Student: The site I'm looking at has a lone tryptophan at one edge of a mostly greasy, helical surface. It belongs to very-long-chain (3R)-3-hydroxyacyl-CoA dehydratase from Pentapetalae, possibly just one domain of it.

The target reads: MPAFSKLYLFAYNSLQAFGWAVSLLAILINFFSTHSLDGAYASAGDLICLLQTVSFLEVIHGALGIVPSGVLFPFMQWGGRTHFVLAIVRQIVEVQELPSVFITFVAWSIAEI

The starting 72-residue minibinder reads: MSESVRRRVDRLLLAHEVFDVLFLSLFAIVSERGGGEPDLLAIVFGFFAFFAYIYYEIKRTLREDEEEEENS

Backbone model:
Amino acid sequence: MPAFSKLYLFAYNSLQAFGWAVSLLAILINFFSTHSLDGAYASAGDLICLLQTVSFLEVIHGALGIVPSGVLFPFMQWGGRTHFVLAIVRQIVEVQELPSVFITFVAWSIAEI
Amino acid sequence: MSESVRRRVDRLLLAHEVFDVLFLSLFAIVSERGGGEPDLLAIVFGFFAFFAYIYYEIKRTLREDEEEEENS
């Protein structure tokens, strides 16, 4: 793998992991401060939407062949998560406080670090 | 919104994420084992059609709850 691609992927993955670490911290600080699950989107929702949108680059990485992922699987994975957070949770204010949003955001944050 | 509506919408959101994880895991396993040439168009459409259905059901459930509150 060319040195530039290796350096680029390291920088991309580090920035993503840092962003997800910040989102997890924000969610946990709110949870322990308020003793409630319902502030997860308010604490980290905008950051998570940004991180998830930018992660489309991972589809592009597969298309360029700099990672061995292919295109179809990364695209479907990106699409499912983007639909959850951008099409449902960001658009429908009534669901933002639900426990499923909290647990999903925590799980995504841990997985992406 | 009522507690029963809250639980239904919460279950729909959980189903969305569970389906996402399970479907993609199964797809990855089947693809790795060389399961032939499945109808990729149907697989992709089925995957995203489920998500669209979840969105529609959440919106419908919330709309019906609003209408009940207005008419009571």
């Amino acid at each position: 793998m060319p040195a530039f691609s290796k350096l680029y992927l390291f920088a991309y993955n580090s920035l993503q992991a840092f962003g997800w670490a910040v989102s997890l911290l924000a969610i946990l600080i709110n949870f322990f401060s308020t003793h409630s699950l319902d502030g997860a989107y308010a604490s980290a929702g905008d950051l998570i939407c940004l991180l998830q949108t930018v992660s489309f680059l991972e589809v592009i990485h597969g298309a360029l062949g700099i990672v061995p992922s292919g295109v179809l699987f990364p695209f479907m994975q990106w699409g499912g998560r983007t639909h959850f957070v951008l099409a449902i949770v960001r658009q429908i204010v009534e669901v933002q406080e639900l426990p499923s949003v909290f647990i999903t955001f925590v799980a995504w944050s841990i997985a992406e670090i | 919104m009522s507690e029963s509506v809250r639980r239904r919408v919460d279950r729909l959101l959980l189903a969305h994420e569970v389906f996402d994880v399970l479907f993609l895991s199964l797809f990855a396993i089947v693809s790795e084992r060389g399961g032939g040439e499945p109808d990729l168009l149907a697989i992709v459409f089925g995957f995203f059609a489920f998500f669209a259905y979840i969105y529609y059901e959440i919106k419908r459930t919330l709309r019906e709850d609003e209408e009940e509150e207005e008419n009571s």

Tutor: That is target Trp108, and the binder reaches the site with two helices. All the structures and effects we discuss come from computation, not experiment. Each variant is built on, and compared with, the best design so far, the incumbent.

Student: Binder Phe23, in the first helix, rests on target Met76. What is the predicted binding consequence of p.Phe23Trp?

Tutor: None. The larger ring only grazes Met76, so this contact seems to matter little. The starting design stays.

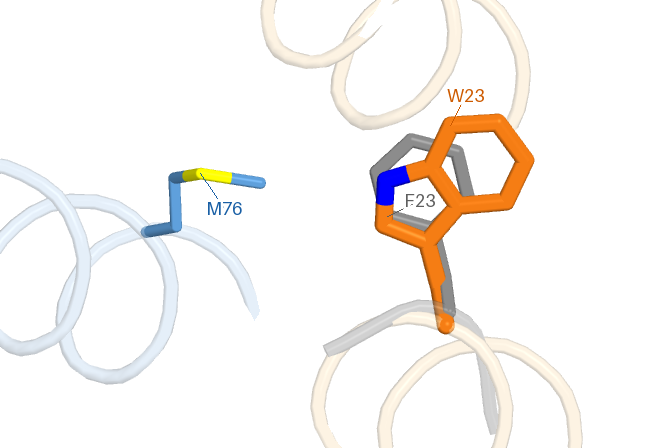
Close-up of p.Phe23Trp beside target Met76, with the old side chain gray, the new one orange and the target blue. Only one of the repeated predictions is pictured each time, with dashes for its possible hydrogen bonds; the discussion ignores those that don't recur across predictions.

Student: Binder Leu14 just brushes target Ser100. Is predicted binding better after p.Leu14Ile, or not?

Tutor: Not better; unchanged. Isoleucine sits closer against Ser100, and binder Leu13 reaches target Ile88, but binder Asp10 loses its backbone hydrogen bond to Ser100. These may cancel.

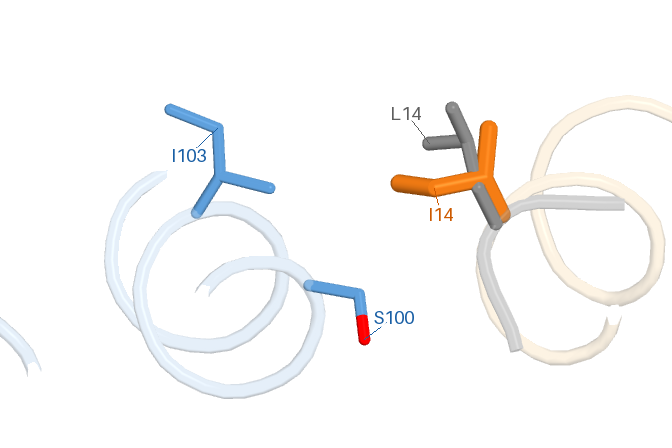
p.Leu14Ile with target Ser100 and Ile103.

Student: In the second helix, binder Phe51 lies against target Gly80 and His83, with a backbone hydrogen bond to the latter. Would you estimate that p.Phe51Leu strengthens, weakens or preserves binding?

Tutor: Preserves it, by this estimate. Leucine gives up Gly80 but keeps the His83 contact and bond, so the ring appears dispensable.

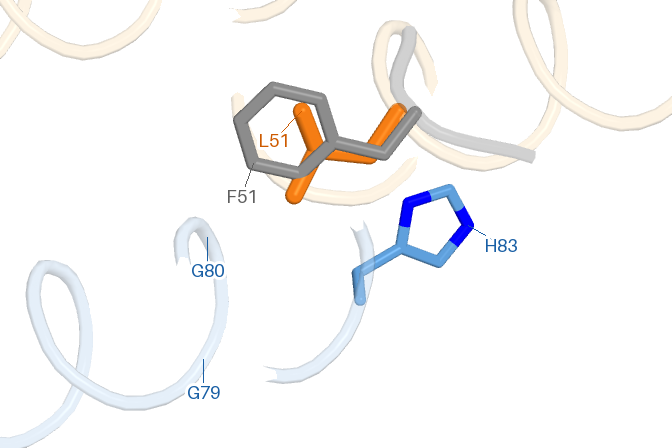
p.Phe51Leu with target Gly79, Gly80 and His83.

Student: Binder Leu24 touches target Phe73, Met76 and Gln77. Would p.Leu24Met outcompete the incumbent?

Tutor: Plausibly not; the predictions are evenly matched. Methionine meets the same residues, as suits another flexible hydrophobe of similar size.

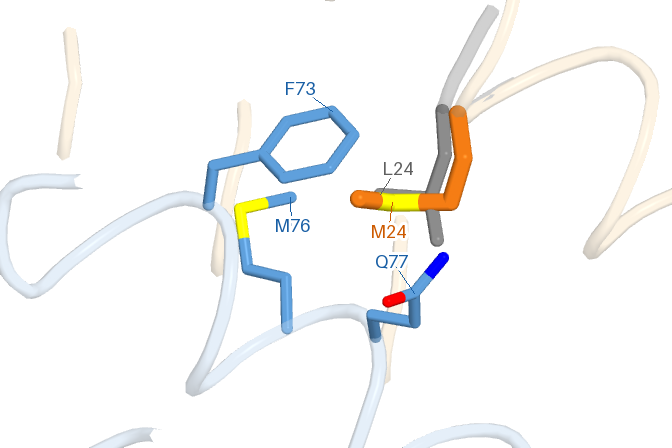
p.Leu24Met with target Phe73, Met76 and Gln77.

Student: Binder Ala28 hardly reaches target Phe73. With p.Ala28Glu, would you expect a stronger or weaker binder?

Tutor: Neither; the prediction is comparable to before. Glutamate does lie against Phe73, but putting a charge beside that ring may offset the added contact.

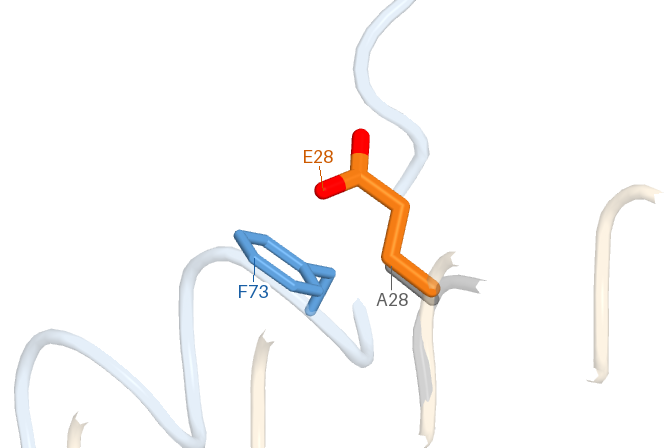
p.Ala28Glu with target Phe73.

Student: Binder Asp10 touches target Leu98 and Pro99, and hydrogen-bonds to both the backbone and side chain of Ser100. What is the prediction for p.Asp10Leu?

Tutor: Decline, and a large one. Leucine keeps only Leu98, and binder Glu17 also loses its hydrogen bond to Trp108. A hydrocarbon side chain cannot hydrogen-bond to Ser100, which probably unsettles this end of the interface.

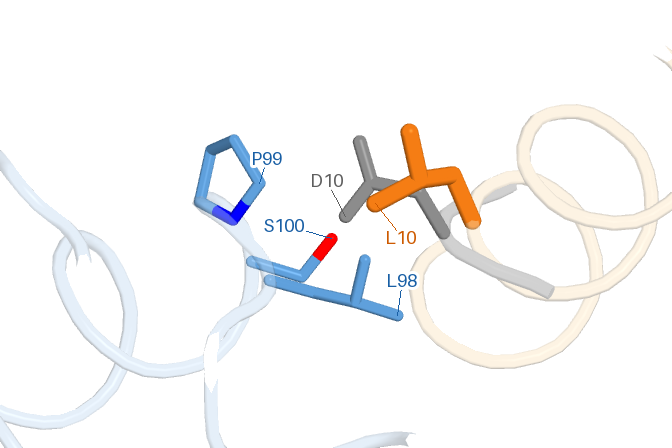
p.Asp10Leu with target Leu98, Pro99 and Ser100.

Student: Binder Tyr55, in the second helix, leans on target Ile88 and Ile92. Does the model have binding better after p.Tyr55Leu?

Tutor: Better, yes, and this becomes the incumbent. Leucine keeps Ile88 and lets go of Ile92. A compact aliphatic side chain may suit this greasy spot, though the contacts alone don't explain the gain.

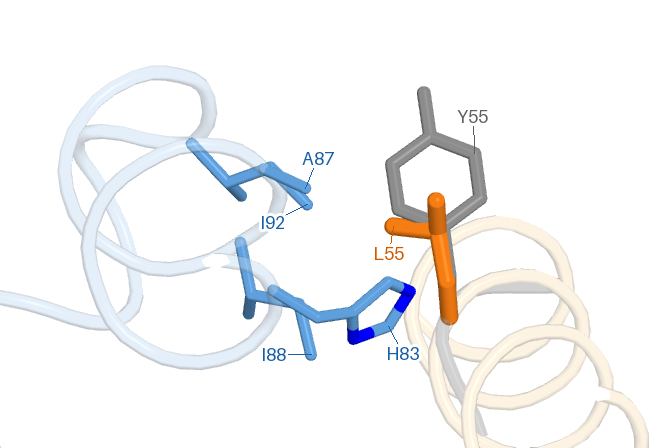
p.Tyr55Leu with target His83, Ala87, Ile88 and Ile92.

Student: Binder Glu17 contacts target Phe84, Thr104 and Trp108, hydrogen-bonding to the tryptophan. What is your best estimate of how p.Glu17Gln affects binding?

Tutor: It strengthens it, by this estimate, so Gln17 joins Leu55 in the incumbent. Those contacts all persist, although binder Phe51 loses its bond to target His83. A neutral amide probably costs less to bury among aromatic rings than a carboxylate.

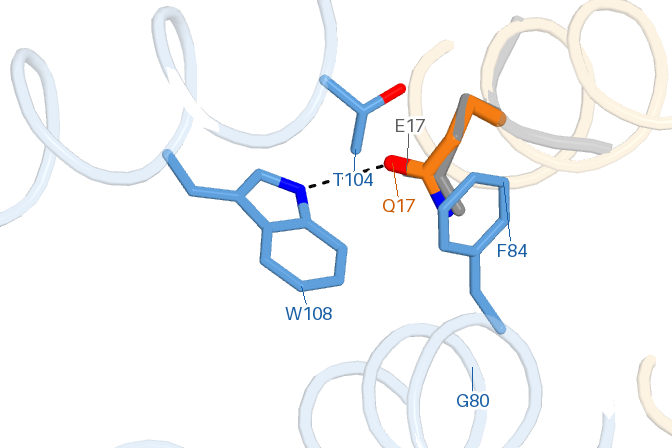
p.Glu17Gln with target Gly80, Phe84, Thr104 and Trp108.

Student: Back to binder Leu24, against target Phe73, Met76 and Gln77. Would p.Leu24Glu beat the incumbent?

Tutor: No, it is predicted to lose. Glutamate keeps those neighbors and even hydrogen-bonds to Gln77. Since methionine is tolerated here, the likely cost is stripping water from a charge in an oily patch.

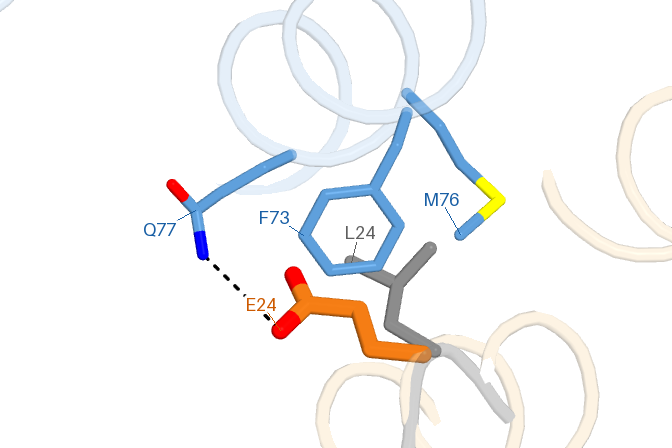
p.Leu24Glu with target Phe73, Met76 and Gln77.

Student: Binder Asp10 still bonds to target Ser100 and touches Leu98 and Pro99. Would you call p.Asp10Ser stronger or weaker?

Tutor: Weaker, as modelled. Serine keeps the hydrogen bonds but loses Pro99, and binder Leu13 slips off Leu98. Perhaps it is too short to bond while keeping the helix well seated.

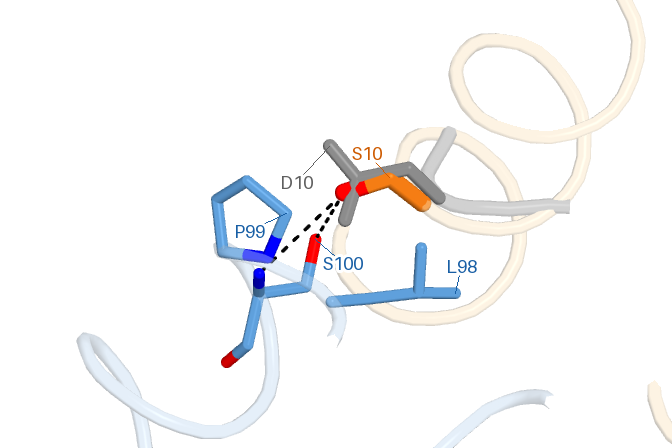
p.Asp10Ser with target Leu98, Pro99 and Ser100.

Student: And, the expected consequence of p.Asp10Asn, at that same contact?

Tutor: None. Asparagine keeps the Ser100 bonds and also loses Pro99, so that loss alone cannot explain serine's result. Aspartate's size and hydrogen bonding seem to matter more than its charge.

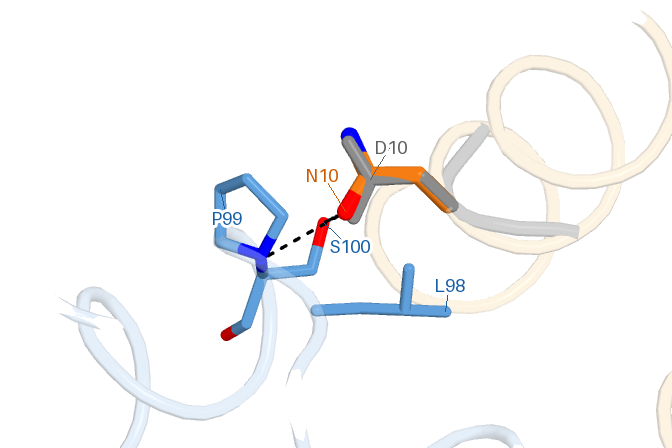
p.Asp10Asn with target Leu98, Pro99 and Ser100.

Student: Binder Leu13 sits among target Phe84, Val95, Leu98 and Ser100. Is binding predicted to be better after p.Leu13Glu?

Tutor: No, it's far worse. The model cannot place this binder reliably, so I can't describe new contacts. Presumably this largely hydrophobic pocket does not accommodate a charge.

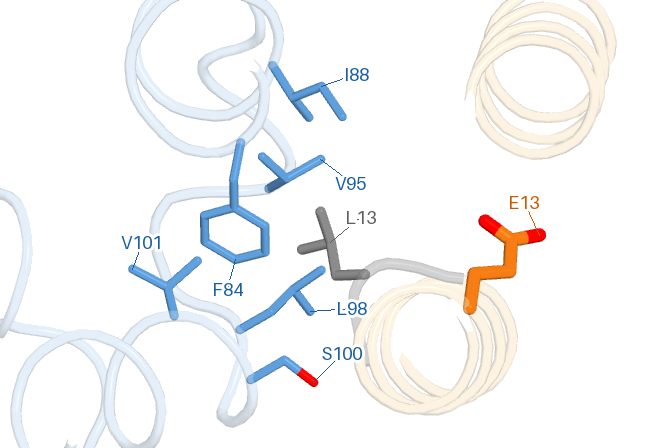
p.Leu13Glu laid onto the incumbent's pose, with target Phe84, Ile88, Val95, Leu98, Ser100 and Val101.

Student: In the incumbent, binder Leu40, in the second helix, touches target Leu72. Does p.Leu40Gln strengthen, weaken or preserve binding?

Tutor: Preserves it, by this estimate. Glutamine still meets Leu72, and at this edge of the site its amide can probably stay in water.

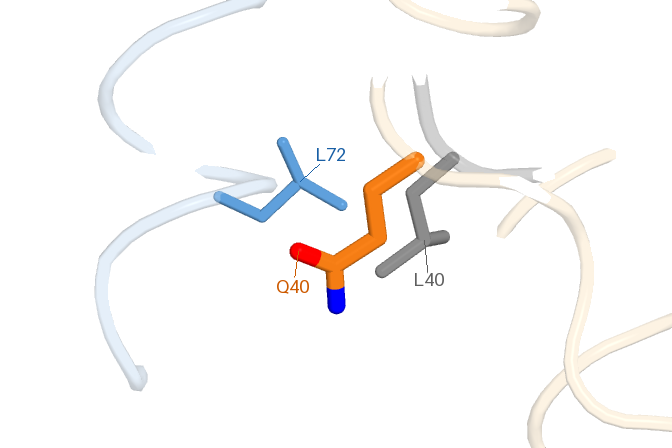
p.Leu40Gln with target Leu72.

Student: With Leu55 and Gln17 in place, binder Asp10 has its usual target partners, Leu98, Pro99 and Ser100. Would p.Asp10Leu outcompete this incumbent?

Tutor: No, it is predicted to lose heavily. Leucine now touches Pro99 and retains a bond from its own backbone to Ser100, but the side-chain bonds are gone. Their absence on both backgrounds suggests they anchor the helix.

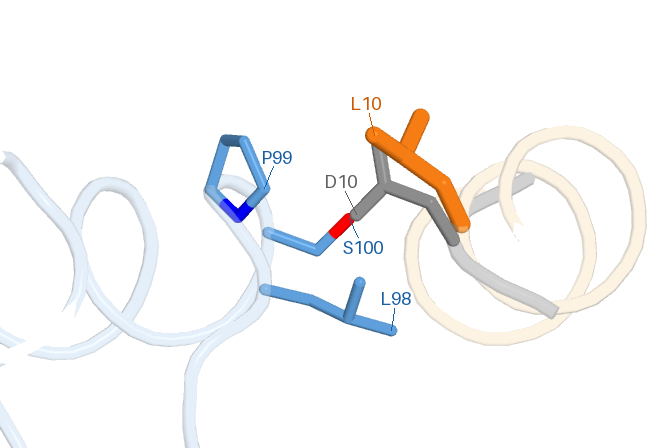
p.Asp10Leu on the updated binder, with target Leu98, Pro99 and Ser100.

Student: Binder Phe48, in the second helix, covers target Phe75, Met76 and Gly79. Would p.Phe48His give a stronger or weaker binder?

Tutor: Much weaker, in the prediction. Histidine makes only glancing contact with Phe75. Glycine leaves a hollow on a helix surface, and the smaller, polar ring probably fills it poorly.

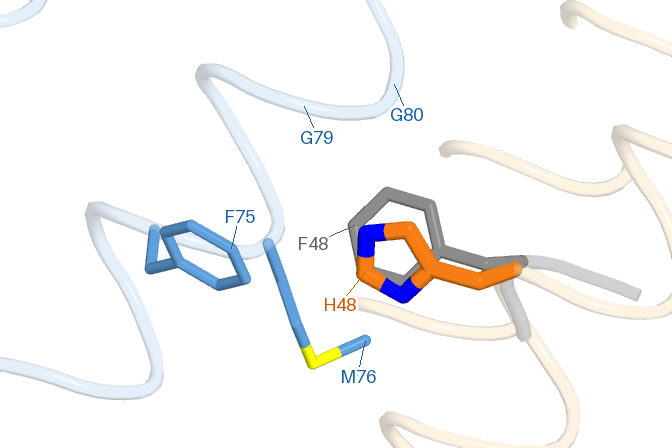
p.Phe48His with target Phe75, Met76, Gly79 and Gly80.

Student: One helical turn earlier, binder Val44 skims target Leu72 and Met76. Your prediction for p.Val44Met?

Tutor: Improvement, so the incumbent takes on Met44. It settles against Phe75 and Met76, while binder Phe27 gains contact with Met76 and binder Phe23 loses it. The longer hydrophobe likely fills space that valine leaves open.

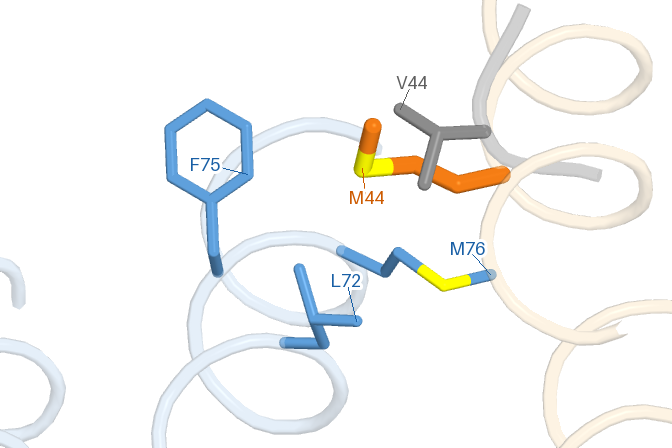
p.Val44Met with target Leu72, Phe75 and Met76.

Student: With Met44 added, binder Asp10 still holds target Leu98, Pro99 and Ser100. Is modelled binding better after p.Asp10Asn here?

Tutor: Not better; unchanged. Asparagine again drops Pro99 and keeps the Ser100 bonds, supporting the idea that the charge is optional. Asp10 stays.

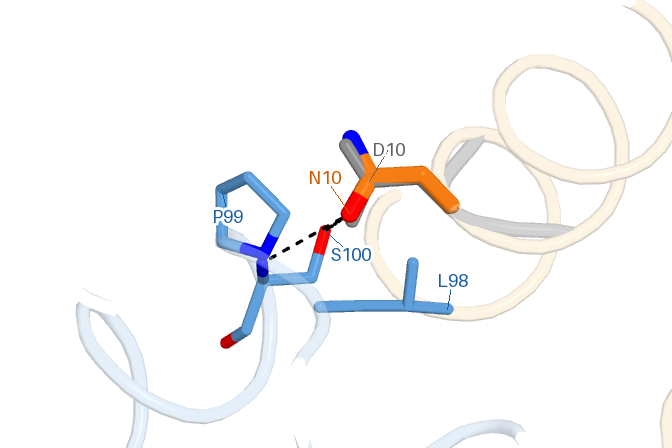
p.Asp10Asn on the Met44 binder, with target Leu98, Pro99 and Ser100.

Student: Binder Phe27, in the first helix, now meets target Leu72, Phe73 and Met76. What do you estimate p.Phe27His does to binding?

Tutor: Weakens it greatly, by this estimate. Histidine scarcely reaches Leu72 and Phe73 and loses Met76. As at position 48, a polar ring seems a poor substitute on a greasy surface.

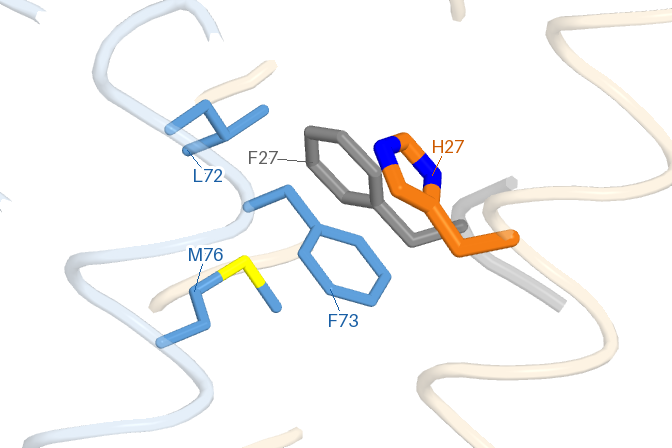
p.Phe27His with target Leu72, Phe73 and Met76.

Student: Which design comes out best overall?

Tutor: The one carrying p.Tyr55Leu, p.Glu17Gln and p.Val44Met. It is predicted to bind far better than the start, with a confidently modelled interface, although in that model Gln17 touches Trp108 without the hydrogen bond.

Its sequence is: MSESVRRRVDRLLLAHQVFDVLFLSLFAIVSERGGGEPDLLAIMFGFFAFFAYILYEIKRTLREDEEEEENS

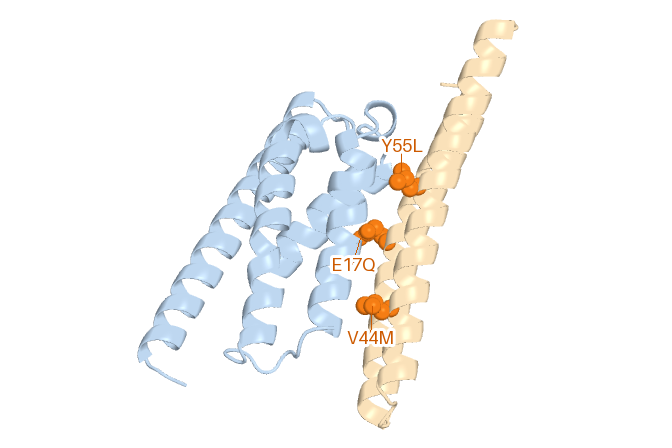
The whole final complex, with the target pale blue, the binder pale orange and the mutated side chains as orange spheres.

Student: So what does this target want from a binder?

Tutor: The predictions favor broad hydrophobic coverage with a polar anchor. On the binder, that means phenylalanines at 27 and 48, methionine at 44, and leucine or methionine at 24, together covering the target from Leu72 to Gly79. They also favor Leu13 in the pocket by target Phe84, Val95 and Leu98, leucine over tyrosine at 55 against Ile88, and neutral glutamine at 17 beside Trp108. The anchor is aspartate or asparagine at 10, bonding to target Ser100.

Binder positions 14, 23, 28, 40 and 51 tolerate the mutations tried, with no predicted gain. The changes to avoid, by these predictions, are glutamate at 13 or 24, histidine at 27 or 48, and leucine or serine at 10.